# Antibody substitutions against a Nonomuraea ATPase domain protein

The target is a histidine kinase/HSP90-like ATPase domain-containing protein from Nonomuraea.

Target sequence, possibly a single domain: MSDQVLVELTFPGVAAWVPLARRWVADALVAAGHRDMDGARLVTSELVGNAVLHTASGRPGGLVMVRVSQVAEAVARIEVIDQGAKTSPHPRRSDDDECGGRGLWAVQQSSISWGTRNAPLRWNLVWAEVSTLELLSAGASP

Starting antibody Fv, with heavy (H:) and light (L:) chains each numbered sequentially: VH: QVQLQESGPGLVKPSQTLSLTCSFSGFPSIFGGYSGGWIRQPSGKGLEWLAHILMDDKKYYNPSLKSRLTISKDTSKNQVSLKITSVTAADTAVYFCARLRVEGGAFVSWGQGTLVTVSS VL: DIQMTQSTSSLSASVGDRVTITCRASQSISDYLNWYQQKPGKAVKLLIYWASTLHSGVPSRFSGSGSGTDYTLTISSLQQEDFATYFCQQSYSSSWTFGQGTKLEIK

A model of the two together, with the target as the first chain:
Amino acid sequence: MSDQVLVELTFPGVAAWVPLARRWVADALVAAGHRDMDGARLVTSELVGNAVLHTASGRPGGLVMVRVSQVAEAVARIEVIDQGAKTSPHPRRSDDDECGGRGLWAVQQSSISWGTRNAPLRWNLVWAEVSTLELLSAGASP
Amino acid sequence: QVQLQESGPGLVKPSQTLSLTCSFSGFPSIFGGYSGGWIRQPSGKGLEWLAHILMDDKKYYNPSLKSRLTISKDTSKNQVSLKITSVTAADTAVYFCARLRVEGGAFVSWGQGTLVTVSS
Amino acid sequence: DIQMTQSTSSLSASVGDRVTITCRASQSISDYLNWYQQKPGKAVKLLIYWASTLHSGVPSRFSGSGSGTDYTLTISSLQQEDFATYFCQQSYSSSWTFGQGTKLEIK
Repeated sequence: MSDQVLVELTFPGVAAWVPLARRWVADALVAAGHRDMDGARLVTSELVGNAVLHTASGRPGGLVMVRVSQVAEAVARIEVIDQGAKTSPHPRRSDDDECGGRGLWAVQQSSISWGTRNAPLRWNLVWAEVSTLELLSAGASP
Repeated sequence: QVQLQESGPGLVKPSQTLSLTCSFSGFPSIFGGYSGGWIRQPSGKGLEWLAHILMDDKKYYNPSLKSRLTISKDTSKNQVSLKITSVTAADTAVYFCARLRVEGGAFVSWGQGTLVTVSS
Repeated sequence: DIQMTQSTSSLSASVGDRVTITCRASQSISDYLNWYQQKPGKAVKLLIYWASTLHSGVPSRFSGSGSGTDYTLTISSLQQEDFATYFCQQSYSSSWTFGQGTKLEIK
């Protein structure tokens, strides 16, 4: 199956939009027949939250874009595009993980794969592919 | 499906201003708008990027033409427009509009193009 | 400006052939390289972005490769519908440029 874009969302980079983005991602996947959206919800919250907190997308007038694609019957790709680093980048110590690092660790634990790429003109992409395969429960069996 | 339609004058006299409009339909954007741009192709020649405008309204112009170009968009009408002032015969070309996928810097959907001829 | 050079202006090939089209940038563009297909009377189509990522709906016989300044579009088994002009384009800088195009003619 070729990748199919299900929805693209562009919205203000403010915390109030994180729950709305999560809902829209889940709704798009449900409409496309996906059964378990927990990984997609977590990934969306972490990636959009990081865009709001750590990039220029979180400044007044800042924007975040989310793209949801179906890459297989039970695999979705969540792409978050942000406006890049805030001015005056501050180096982080390699041994300091007081913030920022926990979000990416959660993404790694909840995704099949993930990555980043600098987009042209200061926009950046962070993406993750997640399983939407429903785990069978004893209550769902005959 | 995204569909793009260029609208332009067909024939323009030298020294006048060329005005082009691109209308987008079938676009699955929600809030925040879209990014788009303009590319032209003189007869028998290659493609030349003219300008693009991002969803945050930041504008970029071909430096060799920048003093003559103005790009704008009207999000309520799903339109992107281009003006080229002081046209000459060198501006005779097919003009394409295209939707821009900003993270790739790629023109993902193109219109069919509209021919503009600059002649007396 | 970053100049994009497609050294071959036209190629002739037969259905079933493997075809390569090259594109060279005047400086490193860090894989910000896109490929397009133009057929007469048809809208231009995006094939490849980021040097090697296949755009949705593009047949898998198309692939992109390269890095730095040198990039290649490959058609692994040429089909009759593949005759067209192919353009590369860089998006690394704020001033985007296209190669001159390579016309692929099918015998």

All structures and effects on binding described here come from computational prediction, not from laboratory measurement.

## 1. H:F31Y, H:G32S and H:G105T

Q: What do H:F31Y, H:G32S and H:G105T do to the interaction with the target?

A: They are predicted to loosen it greatly. In the starting design, H:Phe31 in CDR-H1 rests on target Trp17, H:Gly32 grazes target Thr10, and H:Gly105 in CDR-H3 has no stable target contact. The variant cannot be placed reliably, so no single substitution can be blamed. The starting design remains the current lead.

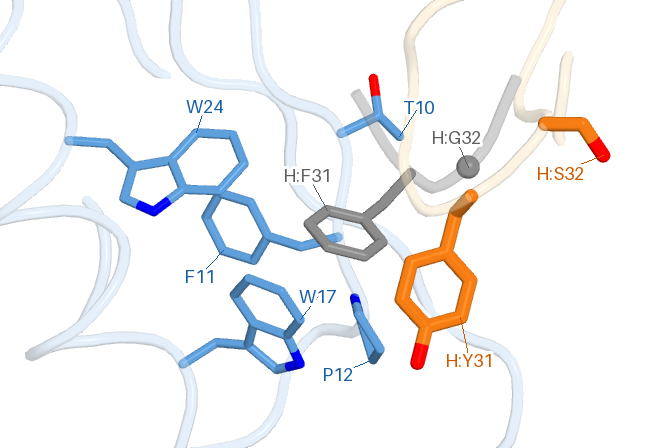
H:F31Y and H:G32S near target Thr10, Trp17 and Trp24, with old side chains gray, new ones orange and target residues blue. Only one of the repeated predictions is pictured each time, with dashes for its possible hydrogen bonds; some don't hold up in repeat predictions, and the text doesn't count them.

## 2. H:D56T, H:Y60W and H:V102L

Q: Is binding gained or reduced with H:D56T, H:Y60W and H:V102L?

A: Predicted binding is sharply reduced. In the current lead's CDR-H2, H:Asp56 hydrogen-bonds to target Gln83 and H:Tyr60 lies against target Leu121, while H:Val102 in CDR-H3 meets target Trp123. The larger side chains may crowd this surface, but the variant has no dependable pose to confirm that. It is set aside.

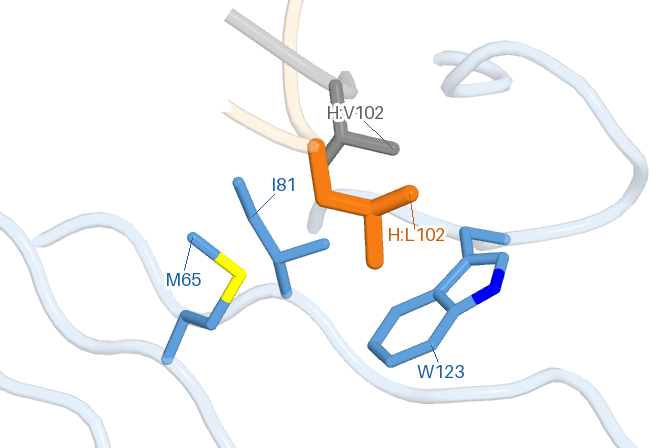
H:V102L with target Met65, Ile81 and Trp123.

## 3. H:G104S

Q: Should I expect H:G104S to leave binding intact, or change it?

A: Expect a change for the better. H:Gly104 in CDR-H3 has no consistent target contact, whereas serine brushes target Pro120. Elsewhere, L:Trp96 eases away from target Leu121. These contacts hardly explain the gain, though serine may steady the loop by being less flexible than glycine. This variant becomes the current lead.

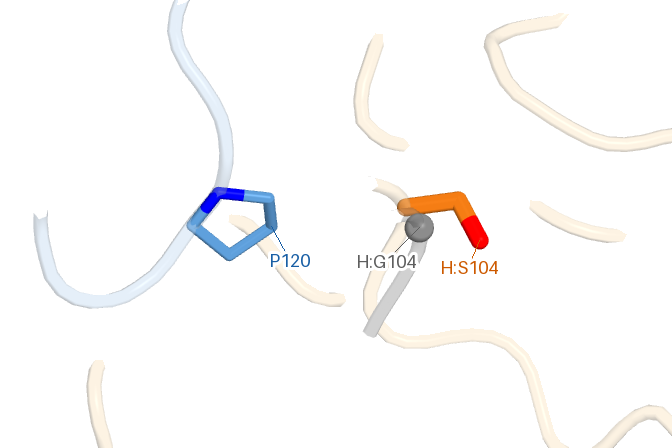
H:G104S beside target Pro120.

## 4. H:E103W

Q: What does H:E103W do to the interaction?

A: It loosens the modelled interaction severely. H:Glu103 in CDR-H3 forms a salt bridge with target Arg67 and leans on target Ile81, although it also sits near the negative target Glu79. Tryptophan removes the charge and adds bulk, and either could explain why no reliable pose emerges. Glutamate stays.

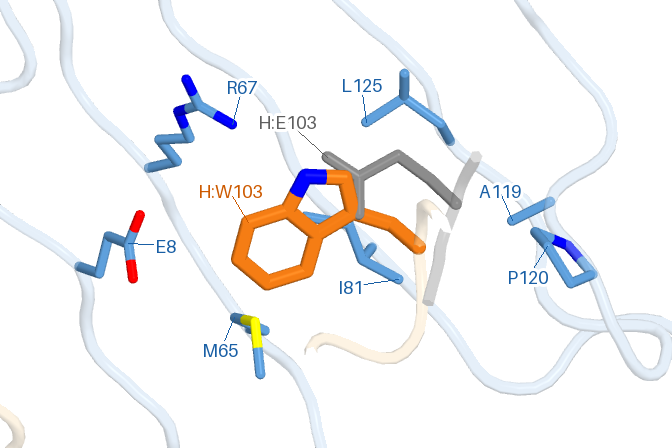
H:E103W among target Met65, Arg67, Ile81 and Leu125.

## 5. H:L54V

Q: Is binding gained or reduced with H:L54V?

A: Neither; predicted binding is about the same. H:Leu54 in CDR-H2 nestles against target Leu121 and Trp123. The shorter valine only skims that tryptophan, and H:Tyr60 loses its packing with target Leu121. Some of this hydrophobic contact therefore seems dispensable. The current lead keeps leucine.

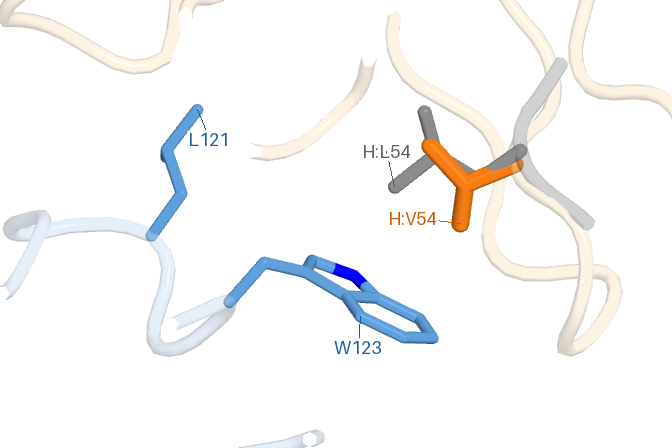
H:L54V with target Leu121 and Trp123.

## 6. H:S29F, H:I30N and H:D56N

Q: Should I expect H:S29F, H:I30N and H:D56N to leave binding intact, or change it?

A: Expect a large change for the worse. In CDR-H1, H:Ser29 hydrogen-bonds to the backbone of target Glu8, and H:Ile30 sits against target Leu9 and Trp24. H:Asp56 bonds to target Gln83 and contacts target Trp123. Polar asparagine plausibly suits the isoleucine's hydrophobic site poorly, but the variant's placement is uncertain and the effects cannot be separated. None is kept.

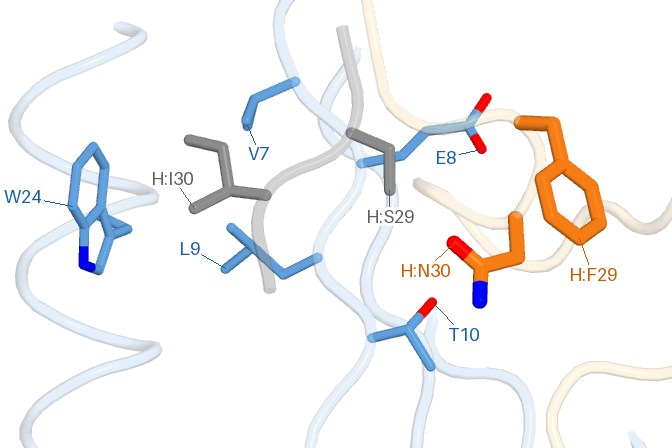
H:I30N and H:S29F, laid onto the earlier design's pose, near target Glu8, Leu9 and Trp24.

## 7. H:R101V

Q: What does H:R101V do to the interaction?

A: Nothing notable; the interaction is predicted to hold. H:Arg101 in CDR-H3 presses against target Arg67 despite their shared positive charge. Valine removes that repulsion along with most of the contact. Meanwhile, H:Arg99 now lies near the same target arginine, and L:Trp96 regains its packing with target Leu121. The gains and losses may cancel, and arginine stays.

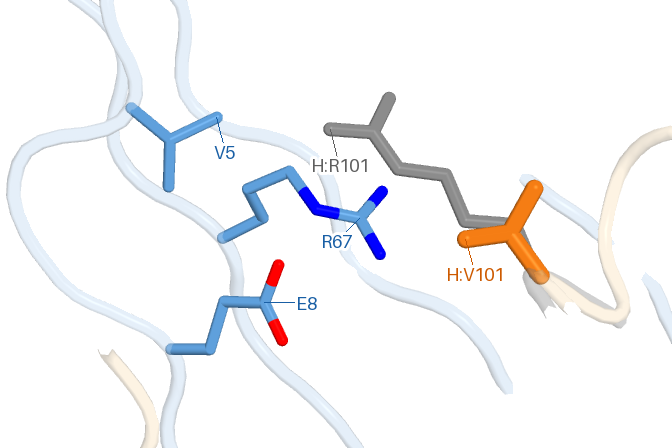
H:R101V with target Val5, Glu8 and Arg67.

## 8. H:Y34L, L:Y32L and L:W96T

Q: Is binding gained or reduced with H:Y34L, L:Y32L and L:W96T?

A: Gained, according to the prediction. L:Tyr32 in CDR-L1 covers target Asn118, Ala119 and Pro120 and bonds to the asparagine's backbone; leucine retains only the proline contact. L:W96T in CDR-L3 gives up a faint touch on target Leu121, and neither H:Tyr34 nor H:Leu34 steadily contacts the target.

Elsewhere, H:Phe31 gains a backbone hydrogen bond with target Thr10, while H:Asp56 loses its bond to target Gln83. Trimming aromatic bulk may let the Fv seat differently, but the credit belongs to the set. All three enter the current lead.

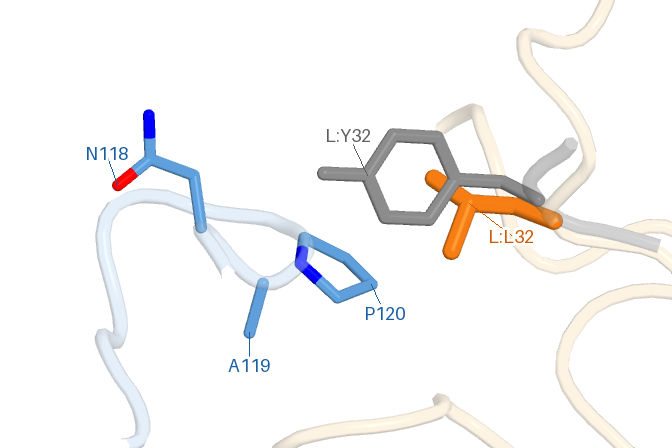
L:Y32L beside target Asn118, Ala119 and Pro120.

## 9. H:L54W

Q: Should I expect H:L54W to leave binding intact, or change it?

A: Expect a change for the worse. H:Leu54 now only grazes target Leu121 and Trp123, whereas tryptophan presses on both and on target Pro120. However, H:Val102 trades target Trp123 for Met65 and Ile81, and H:Arg101 stops packing against target Arg67. Since valine is tolerated at position 54, the likely problem is bulk that disturbs CDR-H3. Leucine stays.

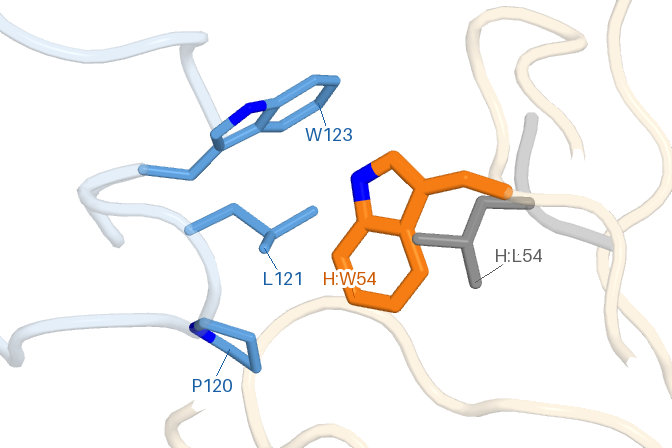
H:L54W with target Pro120, Leu121 and Trp123.

## 10. L:W50Q

Q: What does L:W50Q do to the interaction?

A: It loosens the computed interaction. L:Trp50 in CDR-L2 spans target Arg117 and Leu125. Glutamine keeps the arginine contact and adds a hydrogen bond there, but loses the leucine. H:Phe31 also loses its backbone bond to target Thr10, though H:Met55 picks up target Leu63. The new polar bond seems a poor exchange for a broad ring, and tryptophan is retained.

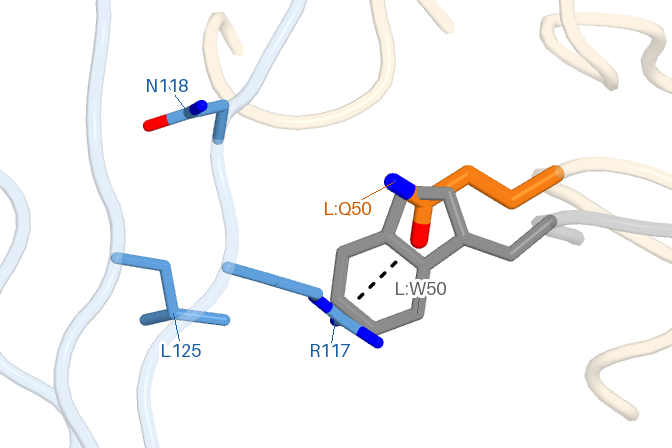
L:W50Q with target Arg117, Asn118 and Leu125.

## 11. H:D56M

Q: Is binding gained or reduced with H:D56M?

A: Predicted binding is reduced. H:Asp56 rests on target Trp123, while methionine reaches target Thr10 and Leu63 instead. H:Met55, H:Lys58 and H:Val102 gain packing, but the salt bridge from H:Arg99 to target Glu8 disappears. So do the packing of H:Arg101 on target Arg67 and the bond from L:Ser56 to the backbone of target Asp3. The longer side chain may shift the Fv off these anchors. Aspartate stays.

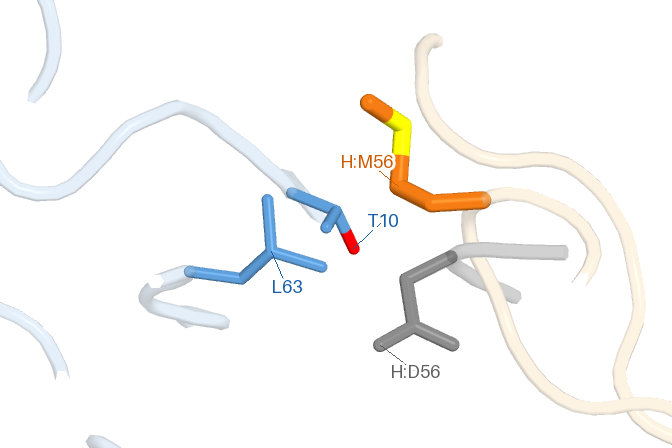
H:D56M near target Thr10 and Leu63, with the old binder laid onto the new pose.

## 12. H:F31M, H:Y60I and L:W50Y

Q: Should I expect H:F31M, H:Y60I and L:W50Y to leave binding intact, or change it?

A: Expect it to weaken. H:Met31 just brushes target Glu8, lacking phenylalanine's contact with target Trp17 and backbone bond to target Thr10. H:Ile60 scarcely reaches target Leu121, where tyrosine packs, and L:Tyr50 holds target Arg117 but not Leu125. H:Asp56 regains its bond to target Gln83. Thinner packing may be responsible, though no substitution is isolated. The current lead stands.

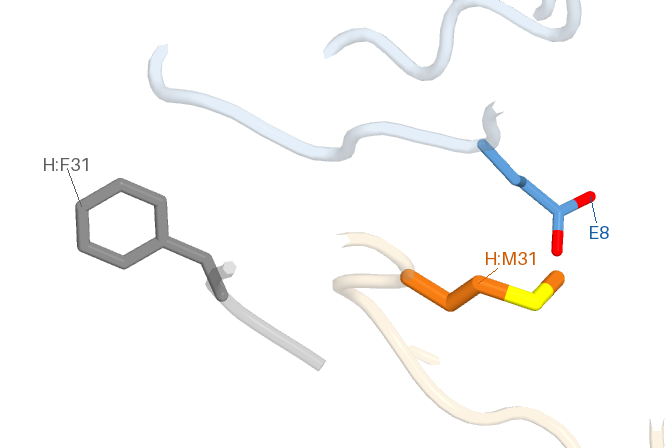
H:F31M near target Glu8, with the old binder laid onto the new pose.

## 13. H:F31Y

Q: What does H:F31Y alone do to the interaction?

A: Little; the modelled interaction holds. Tyrosine gives up the packing on target Trp17 and the backbone bond to target Thr10, which it now only skims. H:Pro28 gains contact with target Val7, perhaps compensating. This hints that the glycine replacements matter in variant 1, although the surrounding sequence differs. The current lead is unchanged.

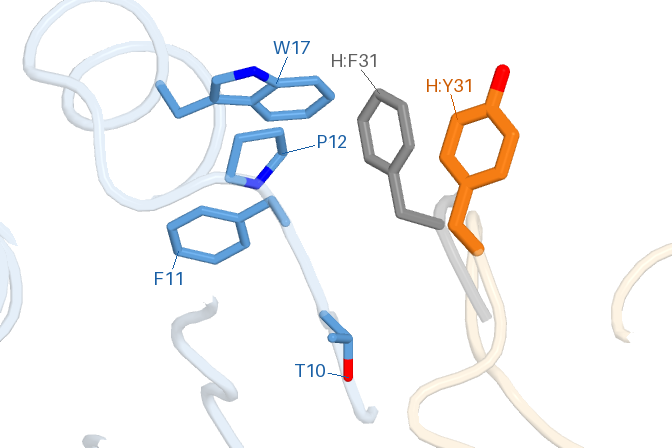
H:F31Y with target Thr10, Phe11, Pro12 and Trp17.

## 14. H:F31G

Q: Is binding gained or reduced with H:F31G?

A: Gained, in the prediction. Glycine also surrenders the target Trp17 contact and Thr10 bond, keeping a light touch on the threonine. But H:Pro28 now settles on target Leu6 and Val7 and forms a backbone hydrogen bond with target Glu8. Removing the ring, which tyrosine retains, probably frees CDR-H1 to lie along this target strand. H:F31G joins the current lead.

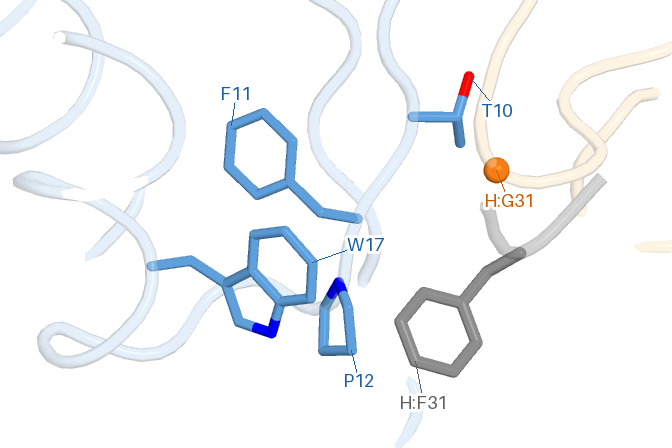
H:F31G with target Thr10, Phe11, Pro12 and Trp17.

## 15. H:P28G

Q: Should I expect H:P28G to leave binding intact, or change it?

A: Expect a change for the worse. Glycine keeps none of proline's contacts with target Leu6, Val7 and Glu8. Nearby H:Ile30 also loses its packing on target Val7 and Leu9 and its backbone bond to target Glu8. Proline's rigid ring likely supplies both a nonpolar surface and the loop shape needed for pairing. It stays.

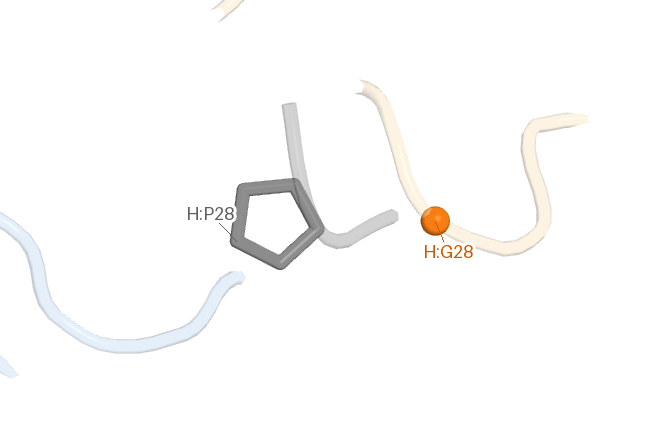
H:P28G, with the old binder laid onto the new pose and no target residue close enough to draw.

## 16. L:S94A

Q: What does L:S94A do to the interaction?

A: Nothing of note is predicted. Serine and alanine at this CDR-L3 position both make only glancing contact with target Leu121, so the hydroxyl appears to contribute little. Serine is retained.

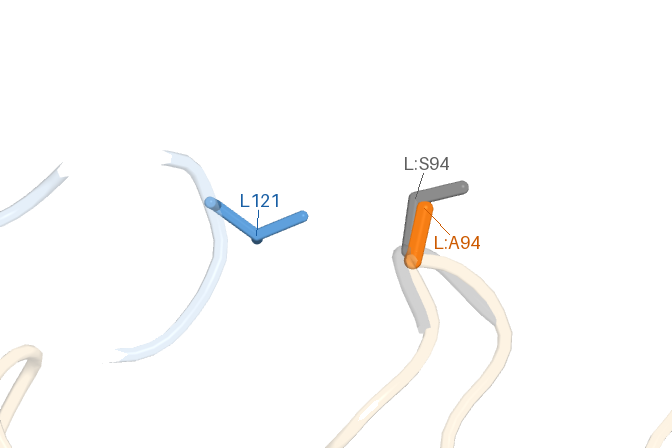
L:S94A beside target Leu121.

## What this target wants from a binder

The best design overall is variant 14, which carries H:F31G, H:Y34L, H:G104S, L:Y32L and L:W96T. It is predicted to bind far better than the start, with a confidently modelled interface.

Final sequence: VH: QVQLQESGPGLVKPSQTLSLTCSFSGFPSIGGGLSGGWIRQPSGKGLEWLAHILMDDKKYYNPSLKSRLTISKDTSKNQVSLKITSVTAADTAVYFCARLRVESGAFVSWGQGTLVTVSS VL: DIQMTQSTSSLSASVGDRVTITCRASQSISDLLNWYQQKPGKAVKLLIYWASTLHSGVPSRFSGSGSGTDYTLTISSLQQEDFATYFCQQSYSSSTTFGQGTKLEIK

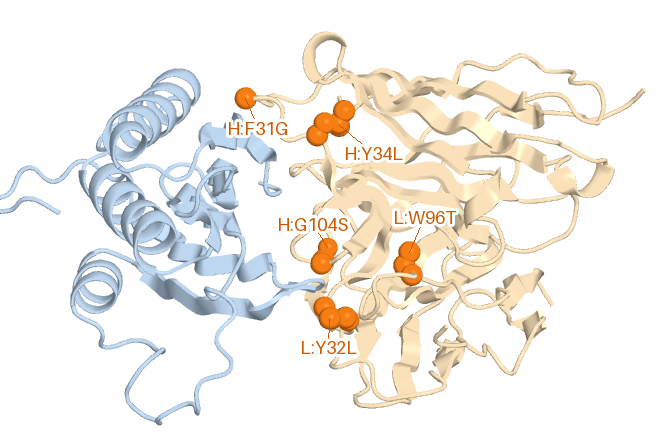
The whole final complex, with the target pale blue, the binder pale orange and side chains that differ from the start as orange spheres.

The predictions favor a CDR-H1 that pairs its backbone with the target strand at Glu8 and Thr10. Rigid H:Pro28 covers target Leu6 and Val7, hydrophobic H:Ile30 meets target Val7, Leu9 and the helix residue Trp24, and glycine does better than an aromatic ring at H:31.

They also favor moderately sized side chains around target Trp123, supplied by H:Leu54, H:Met55, H:Asp56 and H:Val102. Beside these, H:Tyr60 covers target Leu121, L:Leu32 meets target Pro120, and the broad ring of L:Trp50 spans target Arg117 and Leu125. Opposite charges pair H:Arg99 with target Glu8 and H:Glu103 with target Arg67, while L:Ser56 bonds to the backbone of target Asp3.

The modelled interface tolerates valine at H:54 or H:101 and alanine at L:94. The predictions argue against tryptophan at H:54 or H:103, methionine at H:56, glycine at H:28 and glutamine at L:50. Extra local contact appears to be of little use here when it unsettles the neighboring loops.